# Fitting a minibinder to a methionine-rich site on an SRPBCC protein

A methionine flanked by two more methionines marks this site on the target, an SRPBCC family protein from Bacteroidota. Its flexible, nonpolar side chain can mold itself against a partner, here a 68-residue minibinder. Every structure and every effect on binding described here was predicted by computation, not measured.

Target sequence: MTIIESKVSINKPVNEVFDFLSDLNNHQQLMPENIYNWSSTKDEAKFTIQNMAKLALKVSSITKNKEIIVKPSEEAPFELELKWTVTEDGEGKTEATYTISADLNMMMKMIVSGPLQKLVDHEANALKTILSTK

Starting binder: SDAADVRALEIEIRRLIVQQADMRRKVATGEDSGVKADFANNLLVSAQEMLVSHQRELPEAKRRAGMS

That central methionine was target M107, on a helix with M106, M108, M110, I111 and V112. Binder helix 1 met M107 and M110. Binder helix 2 also lay against the target helix and reached across to M52 on a strand and to the loop from E75 to F78. Each trial made one mutation in the parent, meaning the best design up to that point.

## Trial 1: L16A

L16A came out behind in the prediction. On binder helix 1, leucine had rested against target M110, and with alanine the binder could not be placed reliably. A lone methyl group was probably too short to cover the methionine.

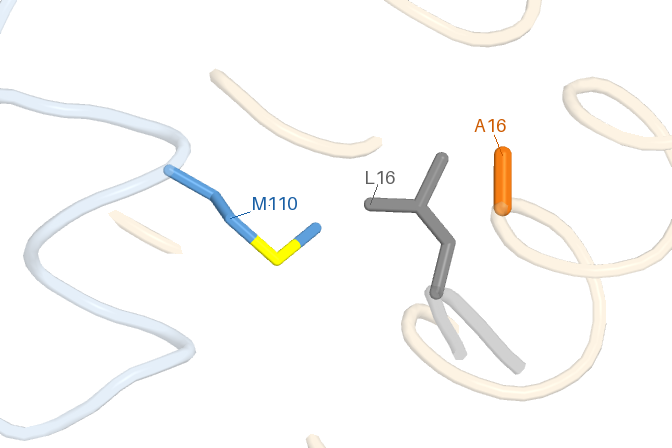
L16A beside target M110, with the old side chain gray, the new one orange and target residues blue. Each close-up shows one of several predicted models, with close polar atoms joined by dashes; a bond that most other predictions lack is treated as absent in the text.

## Trial 2: E49K

E49K came out ahead in the prediction and was carried forward. Neither side chain at this helix 2 position held a steady contact with the target, so direct contacts did not explain the gain. Elsewhere, binder R15, Q19 and M50 picked up target M110, M106 and I111, respectively, while binder V35 left target E75.

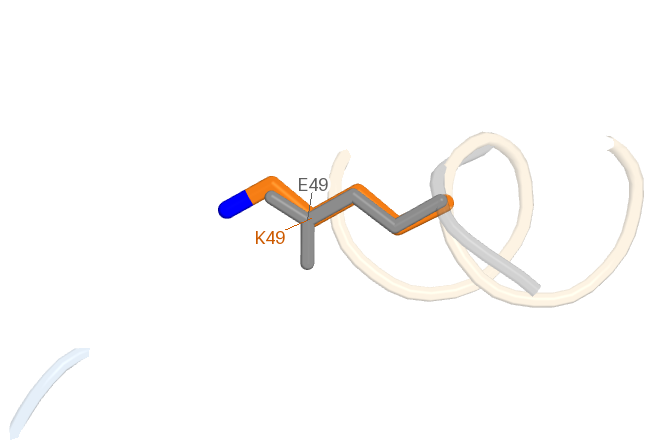
E49K, with no target residue near enough to draw.

## Trial 3: K36R

The prediction put K36R behind the parent. Lysine on helix 2 had leaned on target E75, and arginine formed a salt bridge with it. Binder M50 gained target M110, but binder Q19 lost target M106. Exposed ion pairs compete with water, so this one may have added little.

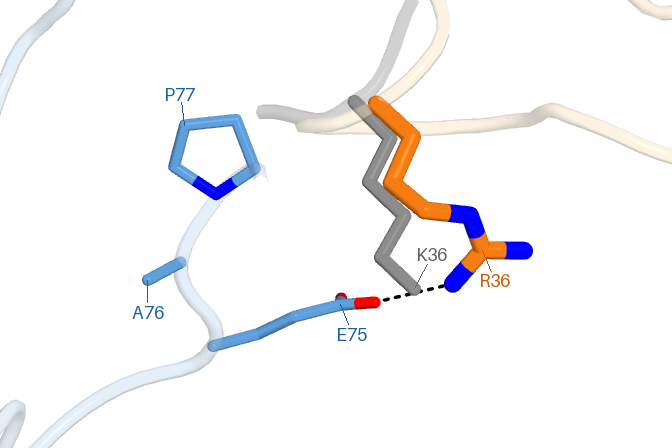
K36R with target E75, A76 and P77.

## Trial 4: M23R

M23R fell far behind in the prediction. Methionine on helix 1 had touched target M107, whereas arginine found no stable partner. The helix's contacts rearranged: binder R15 and L16 lost target M110 and binder Q19 lost target M106, while binder L9 reached M110 and binder E12 and L16 reached M107. A charge apparently suited this nonpolar patch poorly.

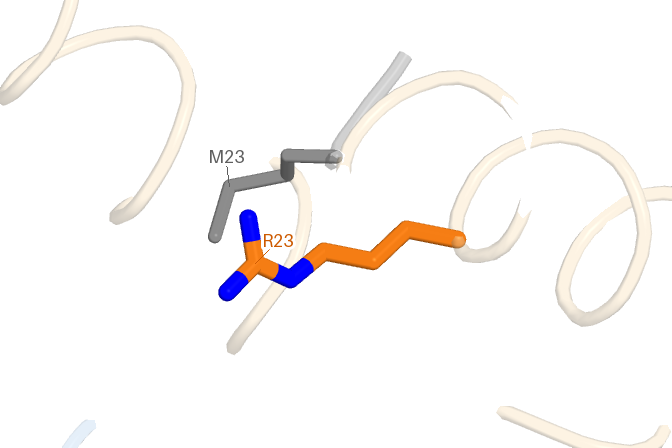
M23R, with the old binder laid onto the new pose and no target residue near enough to draw.

## Trial 5: E12K

E12K finished about level with the parent and was not kept. Glutamate on helix 1 had only grazed target M110, and lysine made no lasting contact. The sign of the charge seemed to matter little at this edge of the interface.

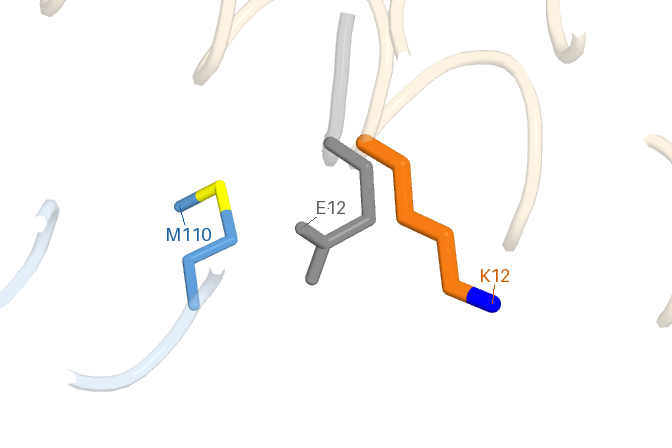
E12K near target M110.

## Trial 6: K36N

With K36N, the design came out far behind in the prediction. Lysine had lain against target E75, and the asparagine variant had no dependable binding pose. Shorter and neutral, asparagine may have lacked both the reach and the charge for this acidic loop.

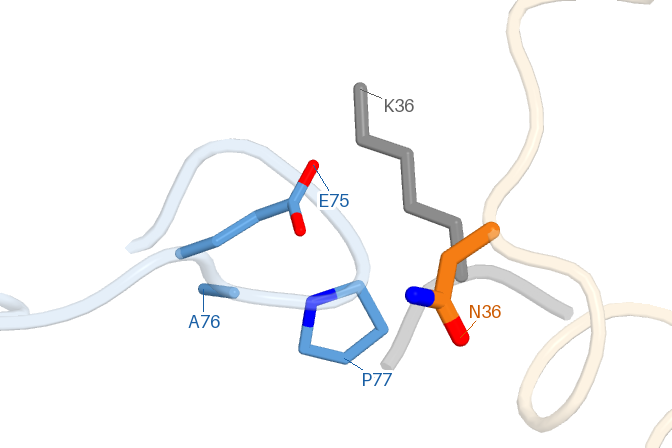
K36N laid onto the earlier design's pose, with target E75, A76 and P77.

## Trial 7: V35T

V35T trailed the parent in the prediction. Valine on helix 2 had covered target A76 and P77. Threonine kept both and added packing and a hydrogen bond to target E75, while binder M50 gained target M110. The extra contacts perhaps failed to repay the cost of putting a hydroxyl beside nonpolar residues.

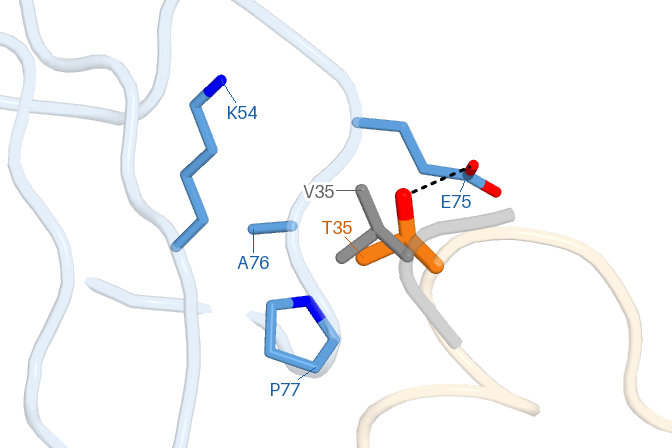
V35T among target K54, E75, A76 and P77.

## Trial 8: F39Y

The prediction left F39Y far behind. Phenylalanine on helix 2 had nestled among target M52, P77, F78, M108 and V112, where strand, loop and helix met. With tyrosine, no convincing placement emerged. The nonpolar pocket probably offered its hydroxyl neither room nor a good partner.

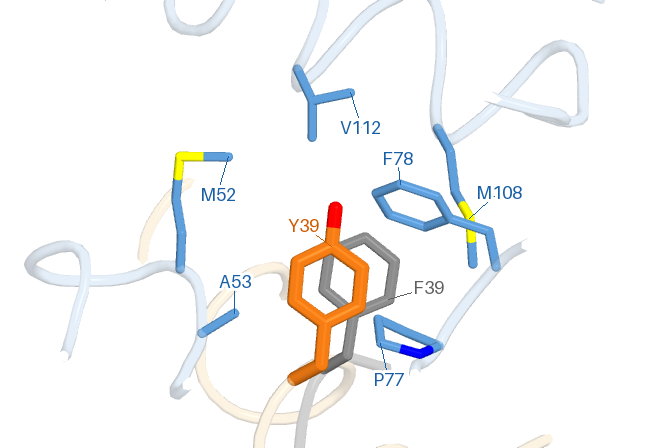
F39Y with target M52, A53, P77, F78, M108 and V112.

## Trial 9: K36I

K36I came out far behind in the prediction. Lysine's contact with target E75 gave way to an uncertain pose. Isoleucine offered nonpolar surface, but a branched, uncharged side chain seemed a poor substitute for a long, positive one.

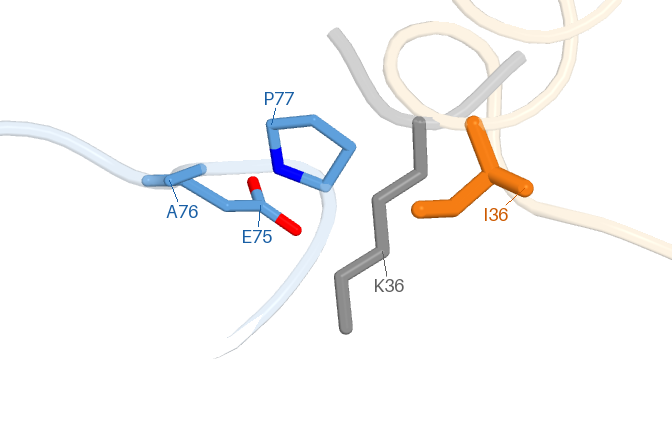
K36I beside target E75, A76 and P77.

## Trial 10: A47E

A47E put the design far behind its parent in the prediction. Alanine on helix 2 had sat against target I111, and the glutamate variant could not be positioned with confidence. A larger, charged group likely crowded the closely apposed helices and lost access to water.

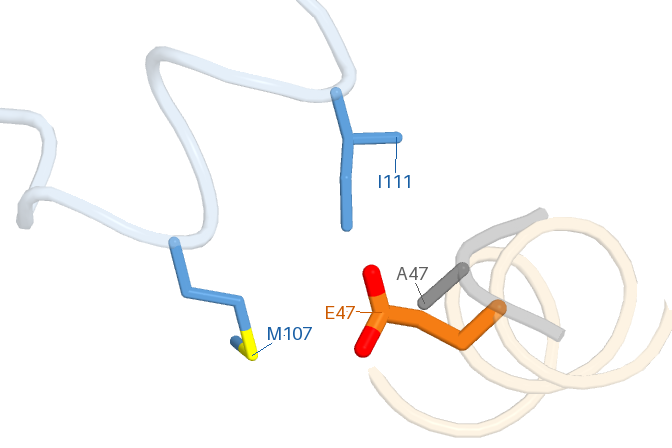
A47E with target M107 and I111.

## Trial 11: F39V

F39V landed far behind in the prediction. Phenylalanine had filled the pocket between target M52, F78 and their neighbors, while valine yielded no reliable pose. Nonpolar character alone was apparently insufficient. Together with the tyrosine result, this suggested a need for both size and a wholly nonpolar side chain.

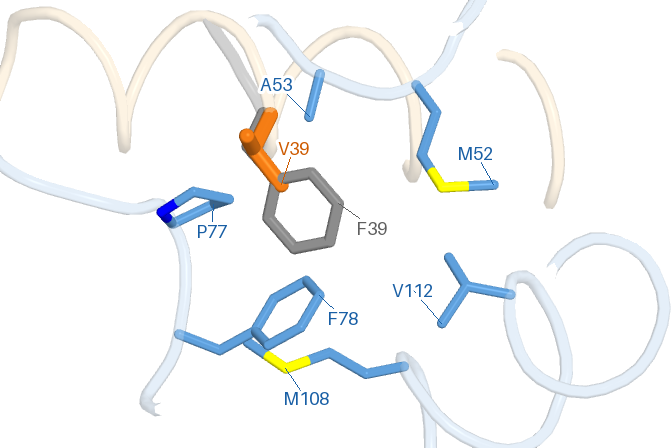
F39V laid onto the earlier design's pose, with target M52, A53, P77, F78, M108 and V112.

## Trial 12: N42M

In the prediction, N42M came out behind. Asparagine on helix 2 had packed against target N51 and M52 and hydrogen-bonded to the M52 backbone. Methionine preserved the packing without the bond, which probably accounted for the setback.

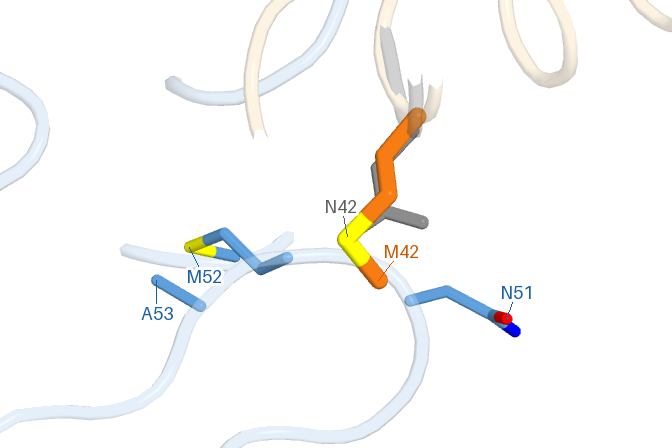
N42M beside target N51, M52 and A53.

## Trial 13: N42Q

N42Q also finished behind the parent in the prediction. Glutamine retained the bond to the target M52 backbone but lost the packing against N51 and M52. Binder M50 traded target I111 for M110, and binder V35 gained target E75. Asparagine seemed to have the length and chemistry to bond and pack at once.

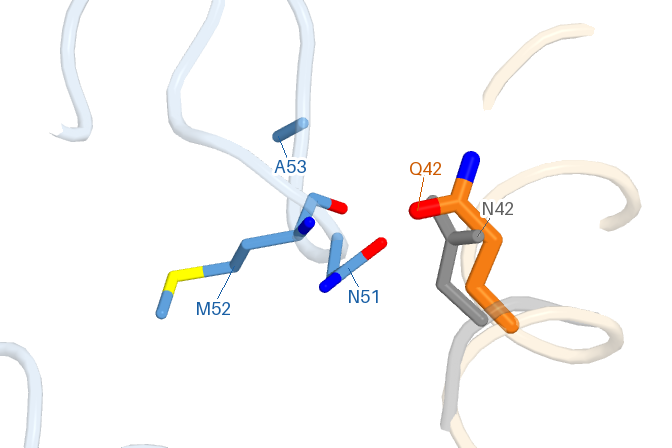
N42Q beside target N51, M52 and A53.

## Trial 14: R15Q

R15Q came out far ahead in the prediction and joined E49K in the parent. Arginine on helix 1 had touched target M110, whereas glutamine met target M106. Binder E12 gained target M110, binder L16 added target M107, and binder Q19 exchanged its M106 contact for a hydrogen bond to target N105. Removing a bulky charge may have let the helix settle against the methionines.

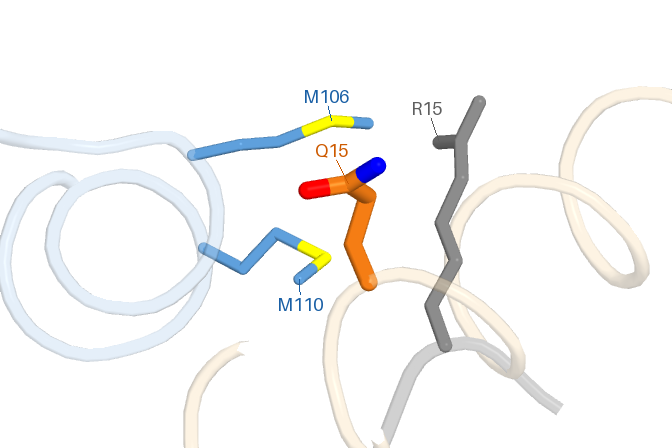
R15Q with target M106 and M110.

## Trial 15: Q15V

The prediction placed Q15V ahead, and valine replaced glutamine in the parent. It kept the contact with target M106 and added M107, although binder Q19 lost its hydrogen bond to target N105. Compact nonpolar packing apparently outweighed that bond.

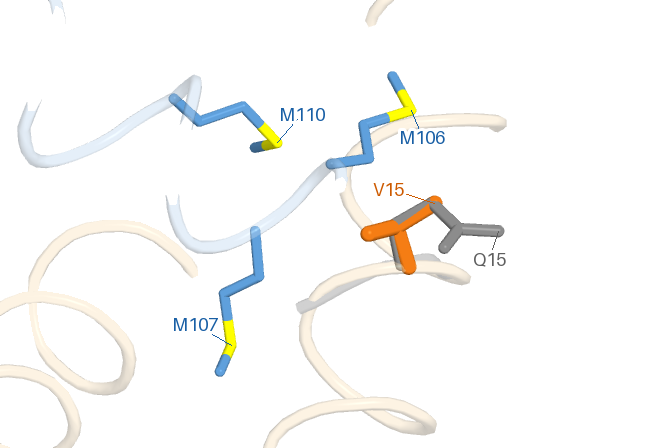
Q15V with target M106, M107 and M110.

## Trial 16: Q20Y

Q20Y made little difference to the prediction, and the parent stayed. Glutamine on helix 1 had rested on target M107, which tyrosine only brushed, while binder M23 gained target M108. The two changes may have offset each other.

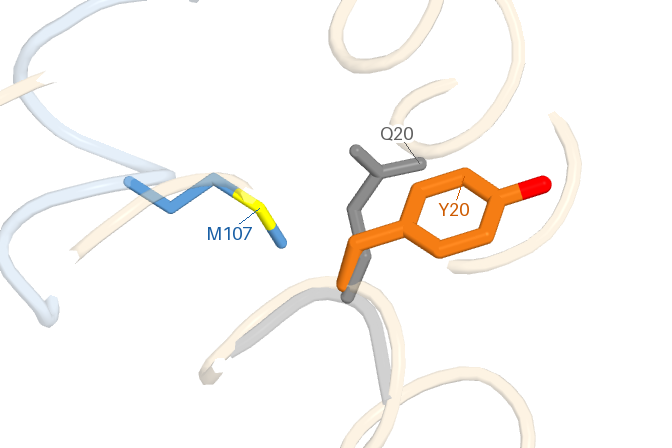
Q20Y near target M107.

## Trial 17: K36H

K36H dropped far behind in the prediction. Histidine kept lysine's contacts with target E75 and P77 and added a hydrogen bond to E75, while binder V35 lost target A76. These contacts hardly explained so large a fall. Because arginine suffered least among the replacements here, length and positive charge probably both mattered.

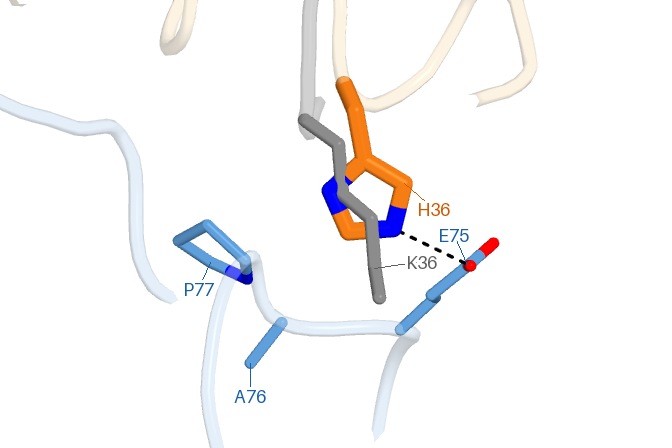
K36H with target E75, A76 and P77.

## The design with E49K and R15V

The best design was that of trial 15, carrying E49K and R15V, the latter by way of glutamine. It came out far ahead of the start in the prediction, with a confidently modelled interface.

Final binder: SDAADVRALEIEIRVLIVQQADMRRKVATGEDSGVKADFANNLLVSAQKMLVSHQRELPEAKRRAGMS

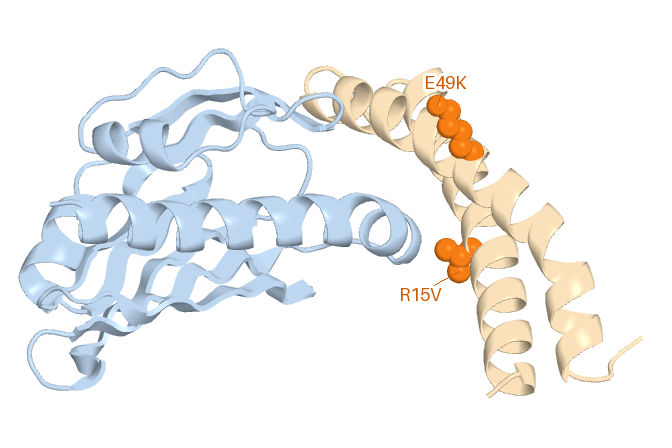
The final complex, with the target pale blue, the binder pale orange and the side chains changed by R15V and E49K as orange spheres.

## What this target wants from a binder

On binder helix 1, the predictions favored nonpolar side chains facing target M106, M107 and M110: compact valine at 15, leucine at 16 and methionine at 23. Binder Q19 supported them with a hydrogen bond to the M107 backbone, and positions 12 and 20 each tolerated the one replacement tried.

On binder helix 2, they favored phenylalanine at 39 for the pocket, asparagine at 42 for the target M52 backbone, and valine at 35 with lysine at 36 for the loop. Binder L43, S46, M50 and a small A47 lined the target helix. Lysine was preferred to glutamate at 49, though it held no steady contact.

The predictions argued against arginine at 15 or 23, glutamate at 47, smaller side chains at 16 or 39, and a hydroxyl on the ring at 39. New polar bonds to target E75 were no reason to give up binder V35 or K36, since every variant that made one came out behind.